# Editing a minibinder against the ferric uptake regulation protein

The target was the ferric uptake regulation protein, a bacterial regulator of iron-responsive genes. Its binding site spanned a helical surface, mixing exposed tyrosines with charged side chains, and a neighboring strand and loop.

Target sequence: MPMPSAMSSESTNPSHLKRAGLKATSPRMRILEVFRASARRHLSAEDVYRILLTQDEDAGLSTVYRVLNQLVQADILLRHSFESDHAVFELNEGGHHDHLICVACGRVEEFRDERIEQRQRQVAADNAFELREHMLVLYGVCPQCRAGAADAQRVPELPASA

Starting 71-residue minibinder: MSRRDIRIMDVPVRLSDGEPGYLIVALIRGRTQVMVMAADGSGRPLPVPIRDLRRHVRRIARRILRRLARR

Structure prediction before any mutation:
């Protein structure tokens, strides 16, 4: 019977960071794992900070933001401004999608609709614009909140105008 | 640690050199932290024009007060 030898940490995934041109530092690896392990696709910096506190109290707030910004710069994370008082982040998995936001509970649903995409291209063409990118966020009330008890409705703050 | 002990908000701002940044306001265990960070991940502290800072701080303060009132 061969003796087991578990001398390597093959469960780590530093190659993703290296392919993006980033060193695999401990805080960077920890935060990336937070996104990989999360059942929720969209996490705020507060969410990340709270999760790290349950694992390692040495993570500082400035370190969390520095790492999140680095991962966005490296196109490993996407940043969204669905609400005006904080950003949320998600893993960049290469697909494009738009978002539906529940104003009552904050639920985020992803969608893509080719007819909307085509109409956006047509609007740009009708105005002689070269379309480079778009962002579409729809605000409404999710099915659960529509069926549930009437709590005071919450209106999300829109992103600050530029 | 409870959710009531931690509240972190951030908004985009333009730094004085024209580059993008974020104003961060955090309430952690009753202590308030305010910082501005460049969006490039450098962590360098950069000034924000004072009139933009006042506008953002008022907006954030109103949102904090509204969230606390819903308890």
């Amino acid at each position: 019977m061969p003796m087991p030898s578990a001398m390597s940490s093959e469960s780590t995934n530093p190659s993703h960071l290296k392919r993006a041109g980033l060193k695999a530092t401990s805080p960077r690896m920890r935060i990336l794992e937070v996104f990989r392990a999360s059942a929720r696709r969209h996490l705020s910096a507060e969410d990340v900070y709270r999760i790290l506190l349950t694992q390692d109290e040495d993570a500082g707030l400035s370190t969390v933001y520095r790492v999140l910004n680095q991962l966005v710069q490296a196109d490993i994370l996407l940043r969204h401004s669905f609400e005006s008082d904080h950003a949320v982040f998600e893993l960049n998995e290469g697909g494009h999608h738009d978002h539906l936001i529940c104003v009552a509970c904050g639920r985020v649903e992803e969608f893509r609709d080719e007819r909307i995409e085509q109409r956006q291209r047509q609007v740009a063409a009708d105005n002689a614009f070269e379309l480079r990118e778009h962002m579409l966020v729809l605000y409404g009330v999710c099915p659960q909140c529509r069926a549930g008890a009437a709590d005071a409705q919450r209106v999300p703050e829109l992103p600050a105008s530029a | 640690m409870s959710r009531r002990d931690i509240r972190i908000m951030d908004v985009p701002v333009r730094l004085s050199d024209g580059e993008p940044g974020y104003l961060i306001v955090a309430l952690i265990r009753g202590r308030t932290q305010v910082m501005v960070m460049a969006a490039d991940g450098s962590g360098r502290p950069l000034p924000v024009p004072i009139r933009d800072l006042r506008r953002h701080v008022r907006r954030i303060a109103r949102r904090i007060l509204r969230r606390l009132a819903r308890r």

All structures and effects on binding were computed, not measured, with each outcome reflecting how a predicted interface was rated. Every edit was made in the binder, and every trial was compared with the running best, initially the starting design.

## Trial 1: R3Q+I6N

Binder R3, in a loop, made a backbone hydrogen bond to target R50, despite their like charges. I6, in the first strand, lay against target Y49 and R50 and also bonded to R50 through its backbone. The pair was predicted to weaken binding sharply and was dropped. No reliable complex emerged, perhaps because polar asparagine suited the tyrosine ring and arginine stem poorly.

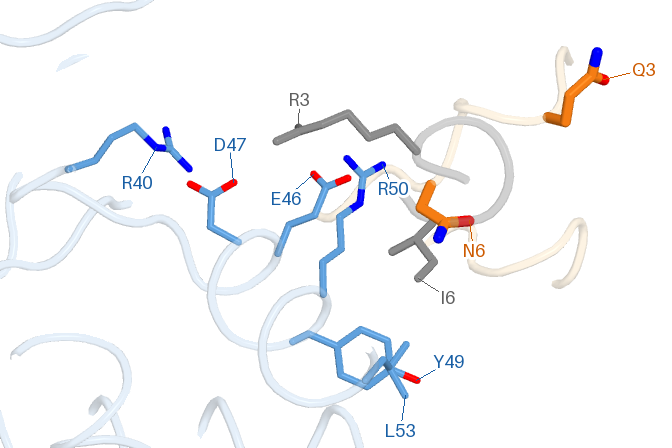
I6N and R3Q near target Y49 and R50, with old side chains gray, new ones orange and target residues blue. Only one of the repeated predictions is pictured each time, with dashes for its possible hydrogen bonds; a bond that most other predictions lack is treated as absent in the text.

## Trial 2: A26W+R63V

Binder A26, in the second strand, grazed target L61, while helical R63 hydrogen-bonded to target S84 and formed a salt bridge with E157. These edits were expected to hurt badly and were discarded. The binder's placement became uncertain. Tryptophan may have crowded the interface, or valine may have cost useful polar contacts.

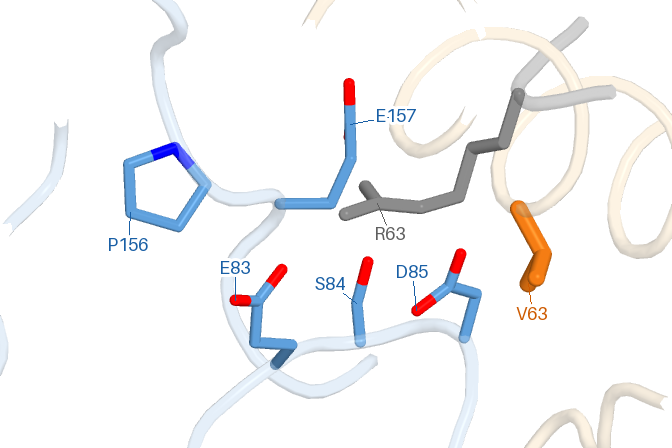
R63V laid onto the earlier design's pose, near target S84 and E157.

## Trial 3: R3E+R70E

Binder R3 sat by target R50, and helical R70 rested against target R154, both pairings of like charges. Predicted affinity was essentially unchanged, so the running best stood. E3 kept the backbone bond and leaned on R50, while E70 found no lasting partner. Relieving these apparent repulsions brought no net benefit, possibly because water already screened them.

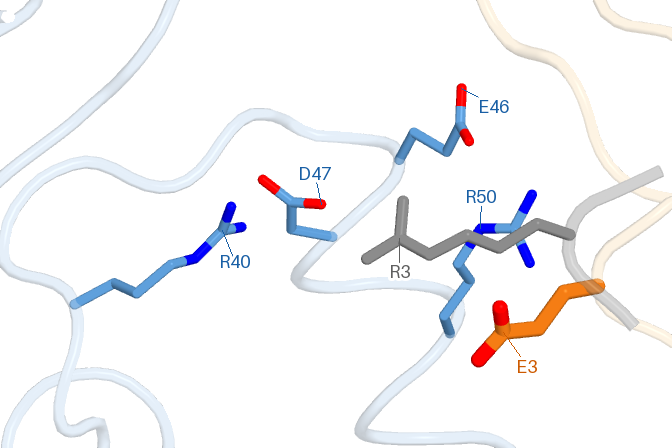
R3E beside target R40, E46, D47 and R50.

## Trial 4: I6V+A39G

Binder I6 covered target Y49 and R50, and loop residue A39 brushed target N69 and Q73. The combination was expected to reduce affinity and was rejected. V6 retained the same partners, and G39 gained backbone hydrogen bonds to N69 and Q73, so the contacts did not explain the decline. Less buried surface or a looser loop could have contributed.

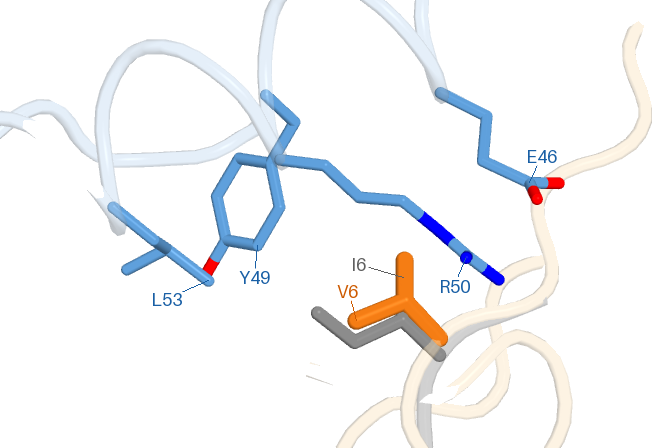
I6V beside target E46, Y49, R50 and L53.

## Trial 5: R7A+Q33M

Binder R7, in the first strand, only skimmed target E46, as Q33 in the third strand did target L61. Little effect on binding was predicted, and neither edit was kept. Both replacements remained marginal, suggesting peripheral positions, although binder R67 gained a salt bridge with target E46.

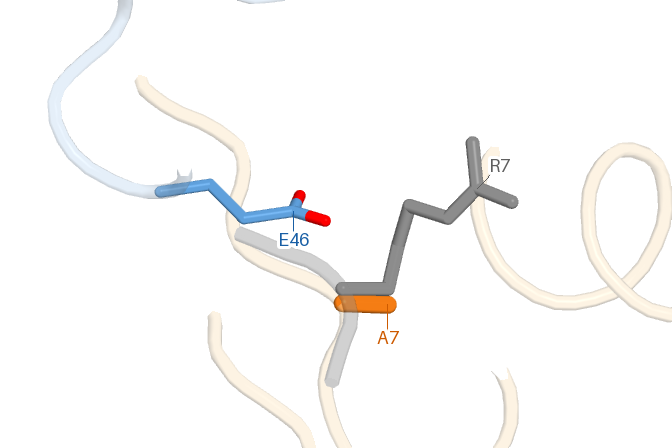
R7A near target E46.

## Trial 6: I8G+S42P

Binder I8, in the first strand, nestled among target E46, Y49, L61 and Y65, with a backbone hydrogen bond to E46. Loop residue S42 lightly touched target R66. A large loss of affinity was predicted, leaving the running best in place. The variant had no dependable binding mode. Glycine probably emptied a hydrophobic pocket, though proline could also have distorted the loop.

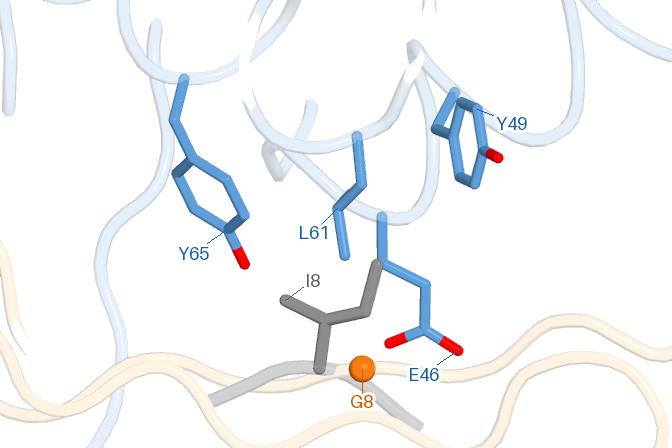
I8G among target E46, Y49, L61 and Y65.

## Trial 7: R3Q+A39T

Binder R3 bonded through its backbone to target R50, and A39 lay at the fringe of target N69 and Q73. The pair was expected neither to help nor to hurt and was set aside. Q3 preserved the bond and rested on R50, while T39 made a backbone hydrogen bond to Q73. This tolerance of R3Q implicated I6N in trial 1.

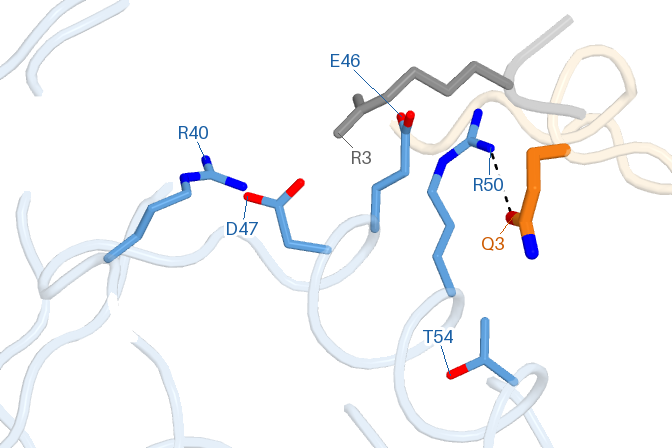
R3Q near target E46, D47 and R50.

## Trial 8: R3Q+D10Q

Alongside the R3 edit next to target R50, this trial altered binder D10 in the first strand. D10 contacted target Y65 and H86, hydrogen-bonding to Y65 and to the backbone of A87, while its own backbone paired with that of D85 and H86. Binding was predicted to weaken greatly, and the variant was abandoned. Its position on the target was unresolved. Since R3Q had been tolerated, longer, uncharged glutamine at position 10 had probably disrupted this network.

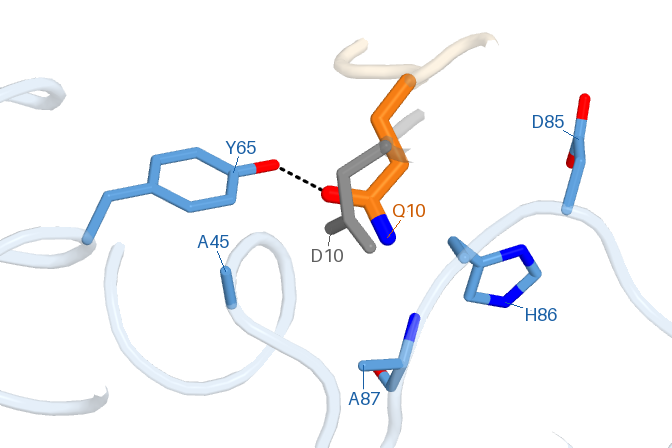
D10Q among target Y65, D85, H86 and A87.

## Trial 9: I8H+M9I

Binder I8 filled the space by target Y49, L61 and Y65, and neighboring M9 lay against target D85. Together the edits were expected to reduce affinity severely, so neither advanced. No trustworthy arrangement was found. Polar, flat histidine plausibly fitted the hydrophobic pocket poorly, although M9I could have shared responsibility.

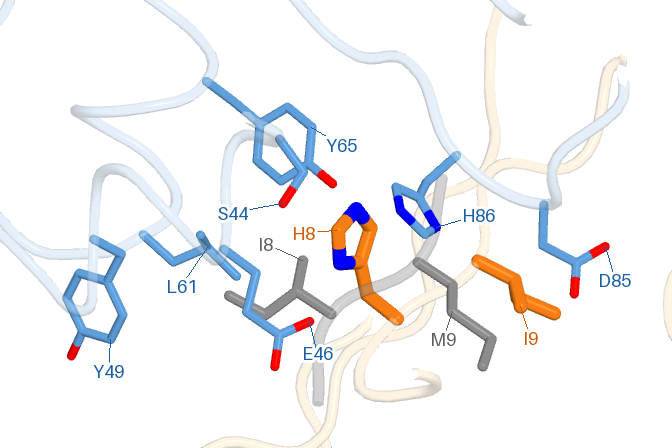
I8H and M9I near target Y49, L61, Y65 and D85.

## Trial 10: I24R+R63K

Binder I24, in the second strand, pressed against target Y65, while R63 engaged target S84 and E157. This pair was expected to hurt considerably and was not retained. The complex could not be placed with confidence. Arginine may have spoiled a close nonpolar fit, though lysine, despite keeping the charge at position 63, could have altered its hydrogen bonding.

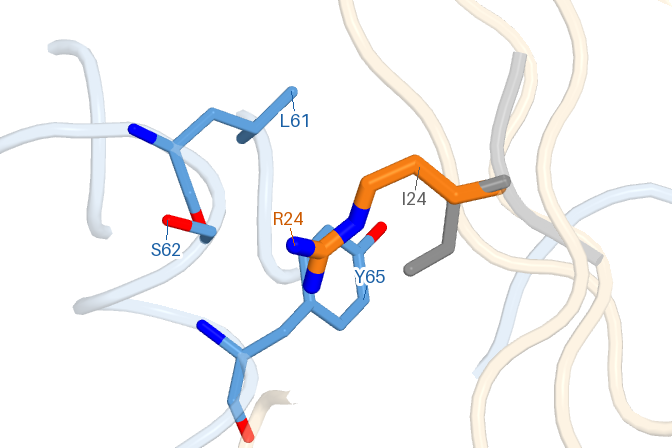
I24R laid onto the earlier design's pose, near target L61, S62 and Y65.

## Trial 11: S2L+D10I

Binder S2, in the opening loop, just reached target R50, whereas D10 tied together target Y65 and the D85–A87 loop. The prediction was for much weaker binding, and the running best remained. The docking was again unreliable. Isoleucine cannot form side-chain hydrogen bonds, making D10I the likelier cause.

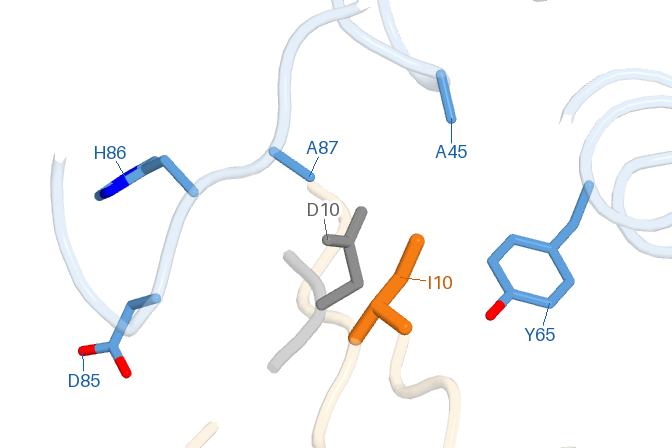
D10I among target Y65, D85, H86 and A87.

## Trial 12: R3Y+I24L

Binder R3 adjoined target R50, and I24 sat against target Y65. Affinity was expected to fall steeply, so both edits were dropped. No well-defined interface remained to inspect. Position 24 may have needed isoleucine's particular branching, or tyrosine may have been too bulky at position 3.

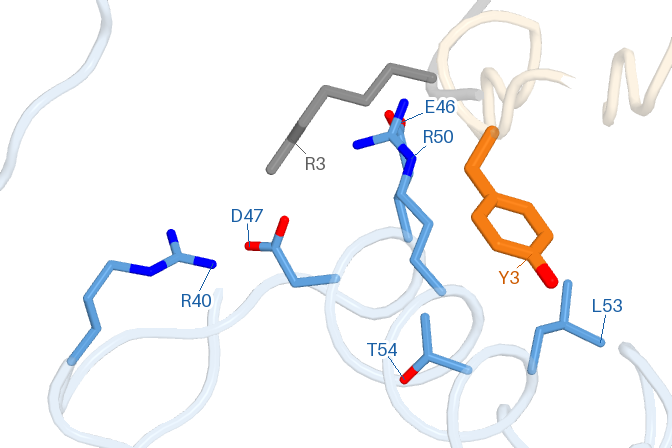
R3Y near target D47, R50, L53 and T54.

## Trial 13: S16A+R44G

Binder S16 and R44 both occupied loops, and neither touched the target consistently. The pair was expected to enhance affinity and became the running best.

A16 stayed clear of the target, and G44 only grazed target R66. Elsewhere, binder I6 gained contact with target E46, M37 shifted from target R66 to N69, and A39 formed a backbone hydrogen bond to N69. Binder R67 lost its salt bridge with target D85. Removing a positive charge near target R66, or freeing the loop, may have let the binder settle better, but neither edit was tested alone.

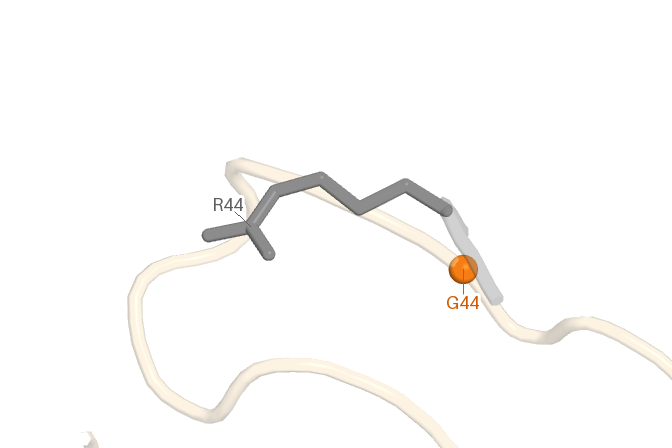
R44G, with no target residue close enough to be drawn.

## Trial 14: D10T+A38P

In the new running best, binder D10 held its earlier network plus a salt bridge with target R79. A38, in the third strand, made a backbone hydrogen bond to target N69. These edits were predicted to weaken binding drastically and were discarded. The binding geometry was left in doubt. Threonine lacked the charge to pair with R79, though proline might also have strained the strand.

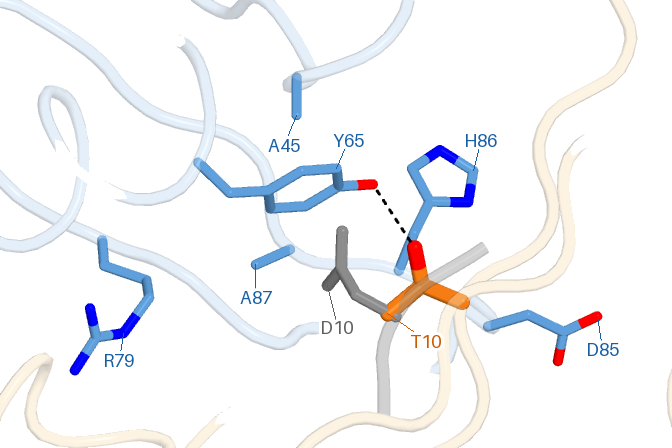
D10T among target Y65, R79, D85, H86 and A87.

## Trial 15: M9R+A38P

Binder M9 rested against target D85, and the backbone of A38 bonded to target N69. This combination was predicted to strengthen binding and was carried forward.

R9 stayed against D85 and formed salt bridges with both it and target E46. P38 kept the N69 bond, presumably through its carbonyl, which pointed to D10T as the problem in trial 14. The recently gained contacts of binder I6 with target E46 and binder A39 with target N69 disappeared. Charge complementarity, stiffening by proline, or both could have explained the gain.

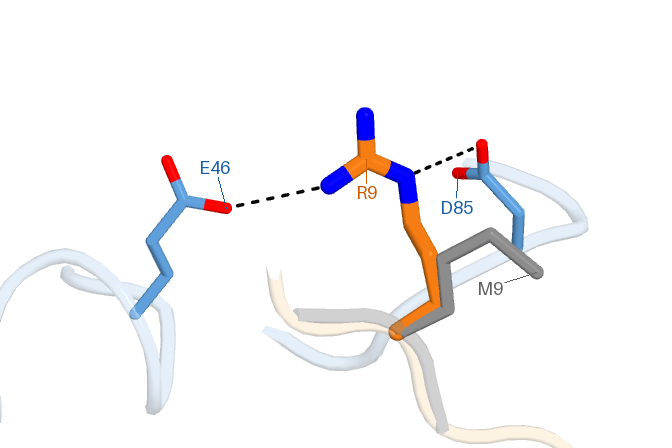
M9R beside target E46 and D85.

## Trial 16: R9Y+Q33M

Binder R9 bridged target E46 and D85, while Q33 lay at the edge of target L61. Affinity was expected to stay about level, and the running best was kept.

Y9 still leaned on D85 without the salt bridges, and M33 remained peripheral. Binder M37 traded target N69 for S62 and R66, and binder D40 met target Q73. Binder A39 lost its bond to Q73, and binder P45 its contact with R66. The salt bridges therefore seemed dispensable, perhaps offset by tyrosine's broad surface or these rearrangements.

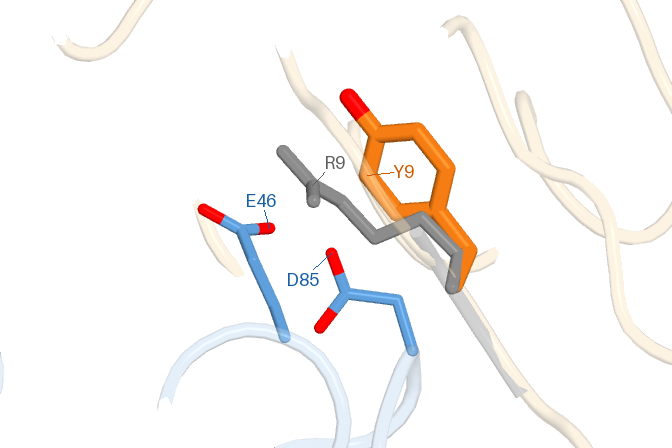
R9Y beside target E46 and D85.

## The resulting design

The overall best came from trial 15 and carried M9R+S16A+A38P+R44G. Its interface was modelled confidently, and it was predicted to bind far more strongly than the starting design.

Final sequence: MSRRDIRIRDVPVRLADGEPGYLIVALIRGRTQVMVMPADGSGGPLPVPIRDLRRHVRRIARRILRRLARR

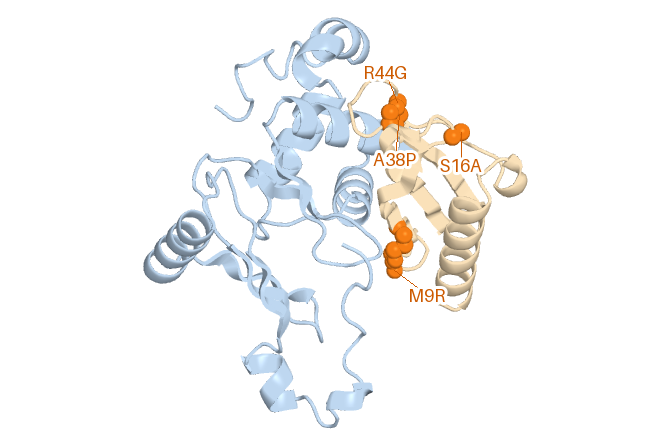
The whole final complex, with the target pale blue, the binder pale orange and side chains that differ from the start as orange spheres.

## What this target wants from a binder

The predictions favored a hydrophobic strand surface over target Y49, L61 and Y65, supplied by binder I6, I8, I24, I28, M35 and M37. They favored keeping isoleucine at positions 6, 8 and 24, where every replacement, even a conservative one, belonged to a poorer variant, though always alongside another edit.

Beside that patch, they favored aspartate at binder position 10, linking target Y65 to the D85–A87 loop, with binder Y22 engaging target R79. Glutamine, isoleucine and threonine at position 10 all accompanied large predicted losses. Position 9 accepted arginine or tyrosine against target D85, and backbone bonds from binder P38 and A39 secured target N69 and Q73.

The predictions argued against shrinking the hydrophobic core, making it polar or disturbing binder D10. Reversing peripheral charges at binder positions 3 and 70 offered nothing, whereas the small loop residues A16 and G44 were favored as a pair despite making almost no direct contact.